Client: Which surface of the target does this antibody Fv cover?

Consultant: It covers a patch of strands, with neighboring loops and helical residues, on a DUF1214 domain-containing protein from Pseudomonadota. The patch mixes aromatic rings with polar and charged side chains. All structures and outcomes here are computed predictions, not laboratory measurements.

Client: The target sequence is: MTDDPATQYLMALADNNGNLLEAGKLYKLDVPAQMPVKQFWALTVYDRATNAFIYSDSNRTTLSSYDLDSMKKNADGSVTLYVGPKAPEGLASNWIPTEGRRPLPAMRLYGPTEALNNKTFKLPDFQLA

The starting design, numbered sequentially along each chain, is: VH: QVQLVQSGAEVKKPGSSVKVSCKASGYTIRSHMLHWVRQAPGQGLEWMGVINTRTGYTDYNQRFKGRVTITADESTSTAYMELSSLRSEDTAVYYCARDNPFLSGLAYWGQGTLVTVSS VL: DIVMTQTPLSLSVTPGQPASISCRSSRSIVDFDLGTLLHWYLQKPGQSPQLLIYKVSNRHIGVPDRFSGSGSGTDFTLKISRVEAEDVGVYYCSQSLEFPFTFGQGTKLEIK

This is the structural model for those sequences.
Amino acid sequence: MTDDPATQYLMALADNNGNLLEAGKLYKLDVPAQMPVKQFWALTVYDRATNAFIYSDSNRTTLSSYDLDSMKKNADGSVTLYVGPKAPEGLASNWIPTEGRRPLPAMRLYGPTEALNNKTFKLPDFQLA
Amino acid sequence: QVQLVQSGAEVKKPGSSVKVSCKASGYTIRSHMLHWVRQAPGQGLEWMGVINTRTGYTDYNQRFKGRVTITADESTSTAYMELSSLRSEDTAVYYCARDNPFLSGLAYWGQGTLVTVSS
Amino acid sequence: DIVMTQTPLSLSVTPGQPASISCRSSRSIVDFDLGTLLHWYLQKPGQSPQLLIYKVSNRHIGVPDRFSGSGSGTDFTLKISRVEAEDVGVYYCSQSLEFPFTFGQGTKLEIK
Repeated sequence: MTDDPATQYLMALADNNGNLLEAGKLYKLDVPAQMPVKQFWALTVYDRATNAFIYSDSNRTTLSSYDLDSMKKNADGSVTLYVGPKAPEGLASNWIPTEGRRPLPAMRLYGPTEALNNKTFKLPDFQLA
Repeated sequence: QVQLVQSGAEVKKPGSSVKVSCKASGYTIRSHMLHWVRQAPGQGLEWMGVINTRTGYTDYNQRFKGRVTITADESTSTAYMELSSLRSEDTAVYYCARDNPFLSGLAYWGQGTLVTVSS
Repeated sequence: DIVMTQTPLSLSVTPGQPASISCRSSRSIVDFDLGTLLHWYLQKPGQSPQLLIYKVSNRHIGVPDRFSGSGSGTDFTLKISRVEAEDVGVYYCSQSLEFPFTFGQGTKLEIK
């Protein structure tokens, strides 16, 4: 019998060069159009120092596949999400504020598919924007 | 206004198939998952399966494995549930239902479709 | 599968009196970020189910405040502080932590 976990979390401590994610920097994440979820994905950004939500004027701690129709999309149907102290011009819809805190991002995958469980899918790393 | 309007009642013979439609309005069908739940006469609710209408991924209750197929047509904003190899115990009201985001329950339900399986 | 068990399966209540329905899950239905994924539905006679309470204690829009939900761990309760005639029907608890989503057996509420 195979147990499929209901949810998996992909935590990021470092960018694509292996450098720890820093306060005050703007990072981006390319989210493919085809995510390995039966239900939804959600990127939540915590304060790394406290593991708690980062409070901001927008109160946005999370962007998810439920927000896709309000986001700016890439031509291939993927989206680029931004994590940092300020939104890129015209991209507030794709941005999670860090308020100068060190980010601890978690990509949460609800209803993971076999591609995730057998590791044929890999989420791209965060990159400096 | 979110609405889910299902196809009409059907009478079927054992061994045949039924395909129930669920037309969505008041929201973009690809923005939420659609579930199918059935209720035999005098019985409780039984989850049959789900489609992620954006991606096409499906998941089915193993109780129905091989007999249920859920599809969606975004151009008509309509989801379908097909149940094959019908038996008399498949007589039930079949509901489509739309989730609330973040697994917060099934907030919108179709009116139900009675499928009667009899010889 | 997560089994949801309701008690009682039937109750008859004098109008204006309180009612209480229990639901137990066979294991934890908690998600770290989303909370406890326990929901309550009412199916009035001849109608589709309707969402009453989501995530233990949150009333769905339009649900009167005489309905309240509580519980933790695997034990949950729906309370109606003062039952009215429009409250008759069958109440179901449900979990949405994992597929298949599962429902309790239902509790039929009648007015006596």

The first mutant takes VH Tyr57 to Ile and VL Leu97 to Val. What happens?

Consultant: Tyr57 rests against target Lys38 and Thr113, while Leu97 grazes target Ala6. Predicted binding is about the same, so the starting design remains the template, our best so far. Ile57 keeps only Lys38 and Val97 still grazes Ala6, suggesting that the Thr113 contact is dispensable.

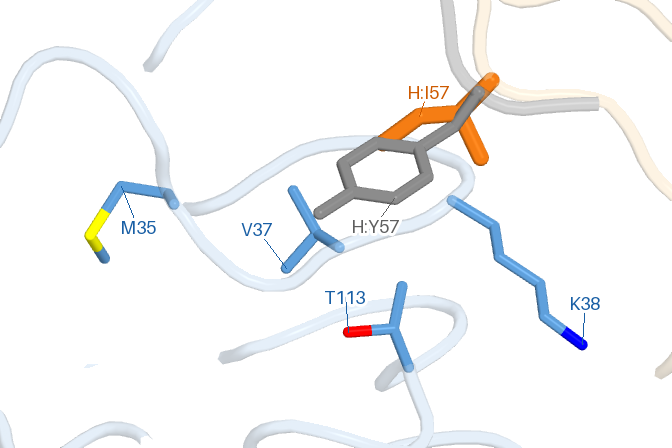
VH Tyr57 to Ile, with the old side chain gray, the new one orange, and target residues including Lys38 and Thr113 blue. Each close-up shows one of several predicted models, with close polar atoms joined by dashes; only those that persist from model to model count as bonds in the text.

Client: What about VH Arg54 to Glu with VH Asp59 to Gln?

Consultant: Arg54 touches target Leu68 and forms a salt bridge with target Asp69; Asp59 forms another with target Lys38. The pair is predicted to impair binding severely, leaving no reliable placement for the Fv. Removing both charge pairings and setting an acid near Asp69 probably explains it, though neither change is isolated.

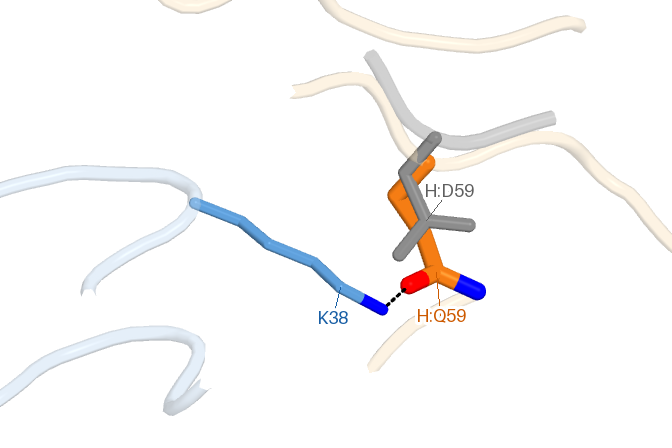
VH Asp59 to Gln beside target Lys38.

Client: And VL Asp31 to Ala with VL Phe32 to Asn?

Consultant: Asp31 touches and hydrogen-bonds to target Tyr110, and Phe32 brushes target Tyr9 and Tyr46. Modelled binding hardly moves. Neither new residue makes steady contact and a few contacts elsewhere drop away, but VL Asp33 takes over the bond to Tyr110, which may compensate.

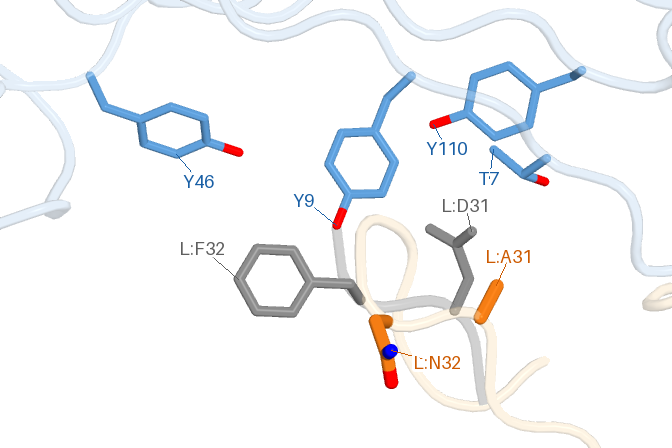
VL Asp31 to Ala and Phe32 to Asn near target Tyr9, Tyr46 and Tyr110.

Client: How does VH Ser31 to Tyr with VH Pro101 to Ser fare?

Consultant: Ser31 only skims target Tyr66 and Asp69, whereas Pro101 lies against Tyr66. These changes are predicted to impair binding greatly. The complex is too uncertain to show why; the tyrosine might crowd the target, or the serine might loosen CDR-H3.

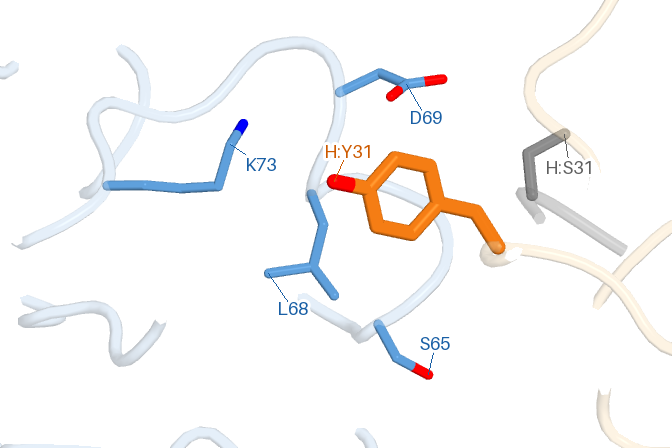
VH Ser31 to Tyr near target Ser65, Leu68 and Asp69.

Client: What does VH Pro101 to Phe do alone?

Consultant: Replacing that proline against target Tyr66 is predicted to impair binding. No dependable arrangement emerges, so I can only infer that a rigid phenyl ring fits this spot poorly.

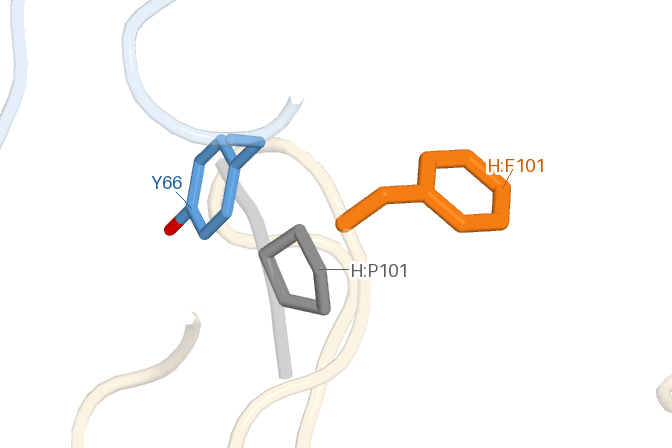
VH Pro101 to Phe beside target Tyr66.

Client: And VL Phe99 to Trp?

Consultant: Phe99, in CDR-L3, leans on target Gln39. The change is predicted to improve binding, and this mutant becomes the template. Trp99 keeps Gln39 and also reaches target Lys38, probably because its larger ring system spans both side chains.

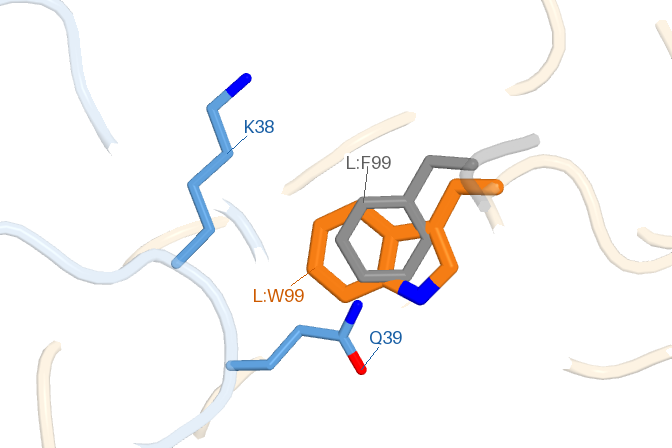
VL Phe99 to Trp beside target Lys38 and Gln39.

Client: What of VH Pro101 to Phe combined with VH Leu103 to Tyr?

Consultant: Pro101 meets target Tyr66, and Leu103 sits against target Phe40 and Tyr110. Together they are predicted to impair binding sharply when changed this way, with no trustworthy structure. Phe101 is already unfavorable alone, so the tyrosine's share is unclear.

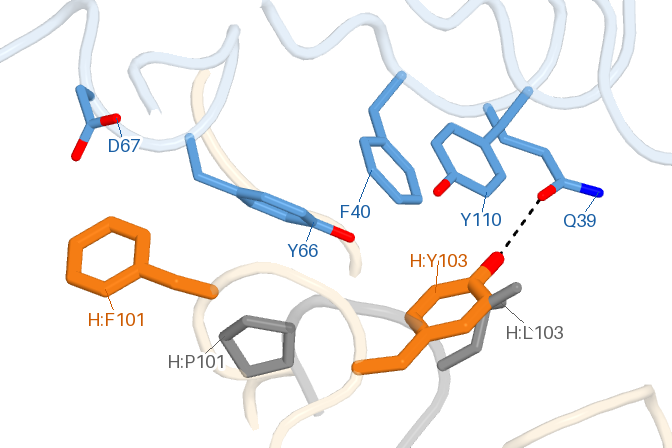
VH Pro101 to Phe and Leu103 to Tyr near target Phe40, Tyr66 and Tyr110.

Client: How about VL Asp33 to Glu?

Consultant: Asp33, in CDR-L1, hydrogen-bonds to target Tyr9 and Tyr46 and forms a salt bridge with target Arg108. Binding is predicted to stay level. Glu33 keeps the Tyr46 bond and touches Arg108 but loses Tyr9 and the salt bridge, so those interactions seem to add little overall.

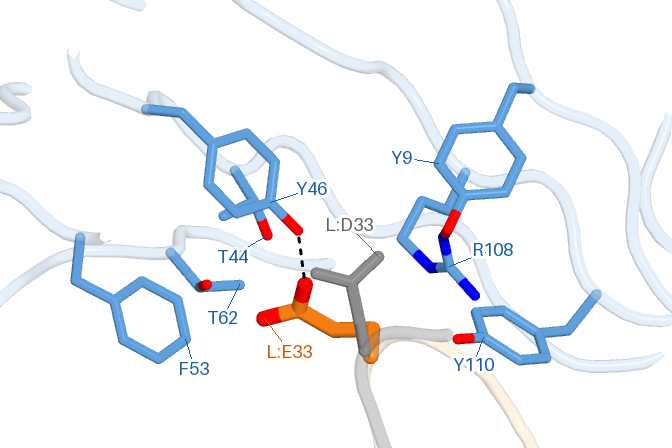
VL Asp33 to Glu among target Tyr9, Tyr46 and Arg108.

Client: And VH Gly105 to Ala with VL Trp99 to Phe?

Consultant: Gly105 has no lasting target contact, while Trp99 covers target Lys38 and Gln39. This combination is predicted to impair binding, and the Fv's position becomes uncertain. Undoing the tryptophan could suffice, so the alanine cannot be judged.

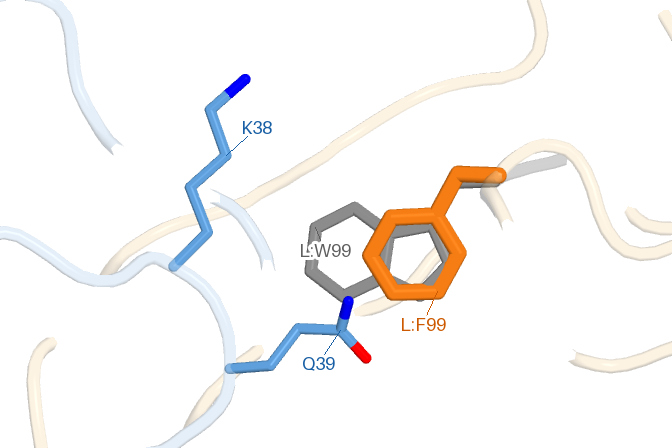
VL Trp99 to Phe beside target Lys38 and Gln39.

Client: What comes of VH Pro101 to Arg with VH Phe102 to Trp?

Consultant: Both old residues touch target Tyr66, and Phe102 also meets target Phe40 and Ser64. The pair is predicted to improve binding greatly, and both enter the template. Arg101 still lies against Tyr66, perhaps because its flexible chain can adapt. Trp102 keeps the old contacts, adds target Ala42 and gains a backbone hydrogen bond with Tyr66. Fuller coverage probably helps, but the credit belongs to the pair.

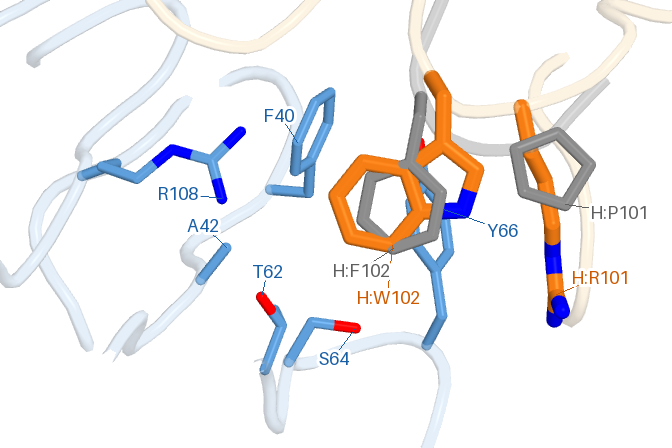
VH Pro101 to Arg and Phe102 to Trp near target Phe40, Ala42, Ser64 and Tyr66.

Client: What about VH Asn52 to Leu?

Consultant: Asn52, in CDR-H2, hydrogen-bonds to the backbone of target Lys38 and Gln39. Leucine is predicted to impair binding severely, with no settled complex. It is similar in size but lacks the amide, so it likely leaves those backbone groups without partners.

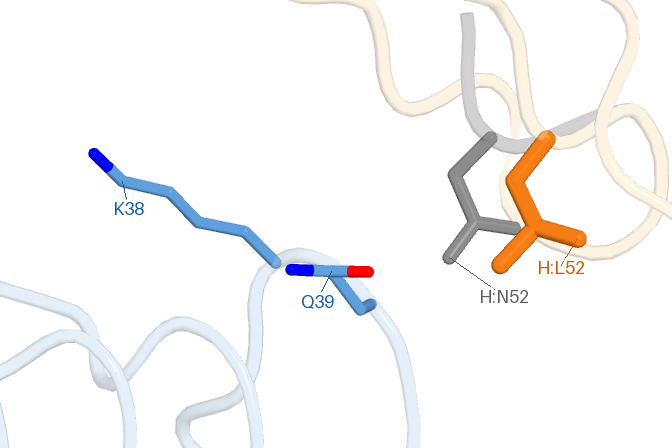
VH Asn52 to Leu beside target Lys38 and Gln39.

Client: And VH Asp99 to Glu?

Consultant: Asp99 hydrogen-bonds to target Tyr66 in the starting design but only grazes it in this template. Predicted binding is essentially unchanged. Glu99 has no steady contact, while VH Arg101 gains a hydrogen bond to Tyr66's backbone. Direct contact from this acid appears unimportant here.

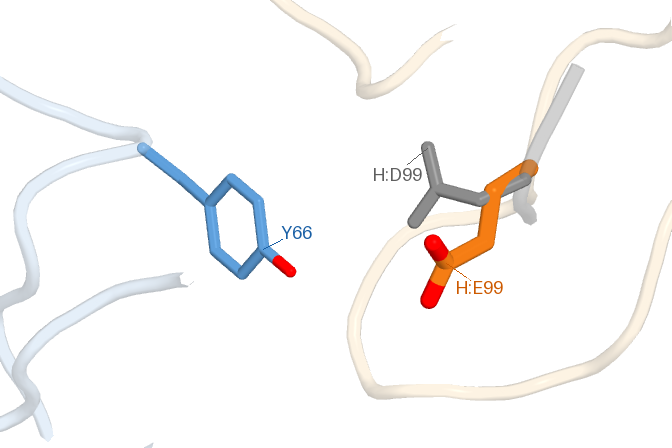
VH Asp99 to Glu near target Tyr66.

Client: How does VH Tyr57 to Thr with VL Asp33 to Phe compare?

Consultant: Tyr57 contacts target Lys38 and Thr113, and Asp33 has its polar links to target Tyr9, Tyr46 and Arg108. Expected binding is similar, so the template stays. Thr57 keeps Lys38. Phe33 lies against those same partners of Asp33 plus target Ala106, and VL Asp31 bonds to Tyr9 as VL Phe32 leaves it. Packing may substitute for the polar links.

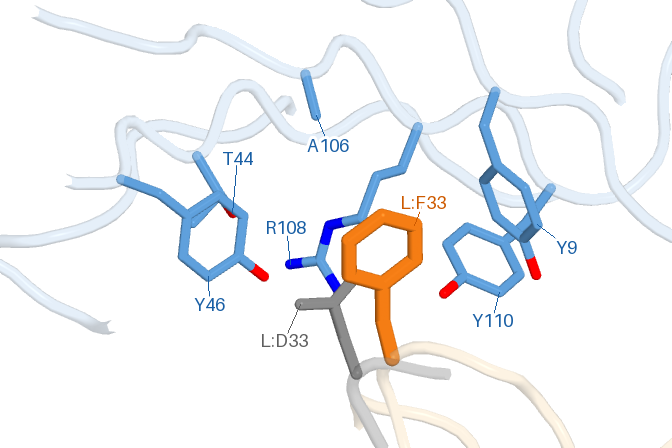
VL Asp33 to Phe among target Tyr9, Tyr46, Ala106 and Arg108.

Client: What does VH Leu103 to Phe do?

Consultant: Leu103 nestles against target Phe40 and Tyr110. The change is predicted to impair binding greatly. Phe103 keeps both and adds target Gln39, but VH Trp102 loses its backbone bond with target Tyr66, and VH Tyr57 leaves target Thr113. The bulkier ring probably shifts the Fv, costing more than it gains.

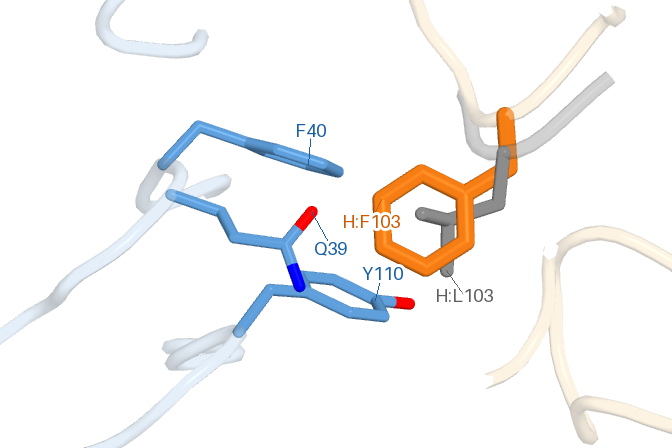
VH Leu103 to Phe beside target Gln39, Phe40 and Tyr110.

Client: And VH Tyr57 to His with VL Leu34 to Ile?

Consultant: Tyr57 touches target Lys38 and Thr113; Leu34 touches target Tyr110. These changes are predicted to improve binding, and both join the template. His57 keeps only Lys38, and Ile34 stays on Tyr110. The contacts do not explain the gain, and neither change is isolated.

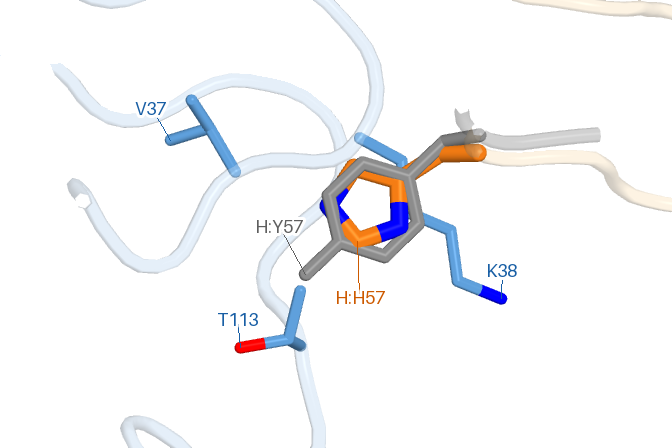
VH Tyr57 to His near target Val37, Lys38 and Thr113.

Client: What about VH Trp102 to Phe with VL Trp99 to Phe?

Consultant: Trp102 covers target Phe40, Ala42, Ser64 and Tyr66, and Trp99 covers target Lys38 and Gln39. Shrinking both is predicted to impair binding severely. Phe102 loses Ala42 and the backbone bond with Tyr66, and Phe99 loses Lys38, supporting the idea that the larger rings' reach matters.

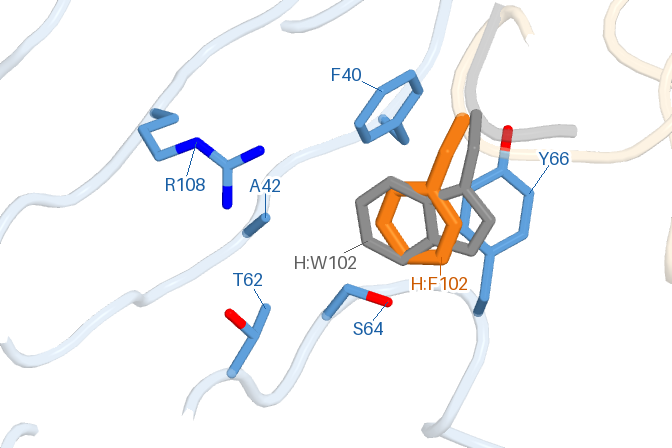
VH Trp102 to Phe near target Phe40, Ala42, Ser64 and Tyr66.

Client: Which design is best overall?

Consultant: It carries VH Tyr57 to His, Pro101 to Arg and Phe102 to Trp, plus VL Leu34 to Ile and Phe99 to Trp. Together these are predicted to improve binding greatly over the start, with a confidently modelled interface.

Its sequence is: VH: QVQLVQSGAEVKKPGSSVKVSCKASGYTIRSHMLHWVRQAPGQGLEWMGVINTRTGHTDYNQRFKGRVTITADESTSTAYMELSSLRSEDTAVYYCARDNRWLSGLAYWGQGTLVTVSS VL: DIVMTQTPLSLSVTPGQPASISCRSSRSIVDFDIGTLLHWYLQKPGQSPQLLIYKVSNRHIGVPDRFSGSGSGTDFTLKISRVEAEDVGVYYCSQSLEWPFTFGQGTKLEIK

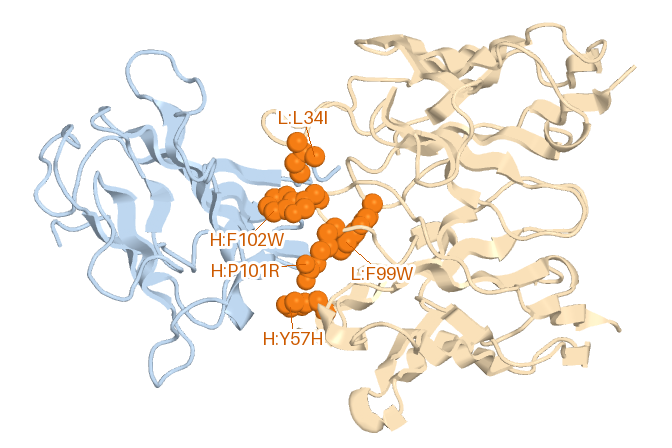
The whole final complex, with the target pale blue, the binder pale orange and side chains that differ from the start as orange spheres.

Client: So what does this target want from a binder?

Consultant: The predictions favor broad rings at two sites: VL Trp99 over target Lys38 and Gln39, and VH Trp102, paired with Arg101, across target Phe40, Ala42, Ser64 and Tyr66. They favor keeping VH Asn52's amide against the target backbone and the modestly sized VH Leu103 against target Phe40 and Tyr110. VH Arg54 and Asp59, judged only together, supply charges opposite target Asp69 and Lys38.

VH position 57 and VL positions 31 to 33 appear tolerant, and VH His57 with VL Ile34 is favored as a pair. The predictions argue against phenylalanine at VH 101 or 103, leucine at VH 52, losing both CDR-H2 salt bridges, and shrinking the two tryptophans.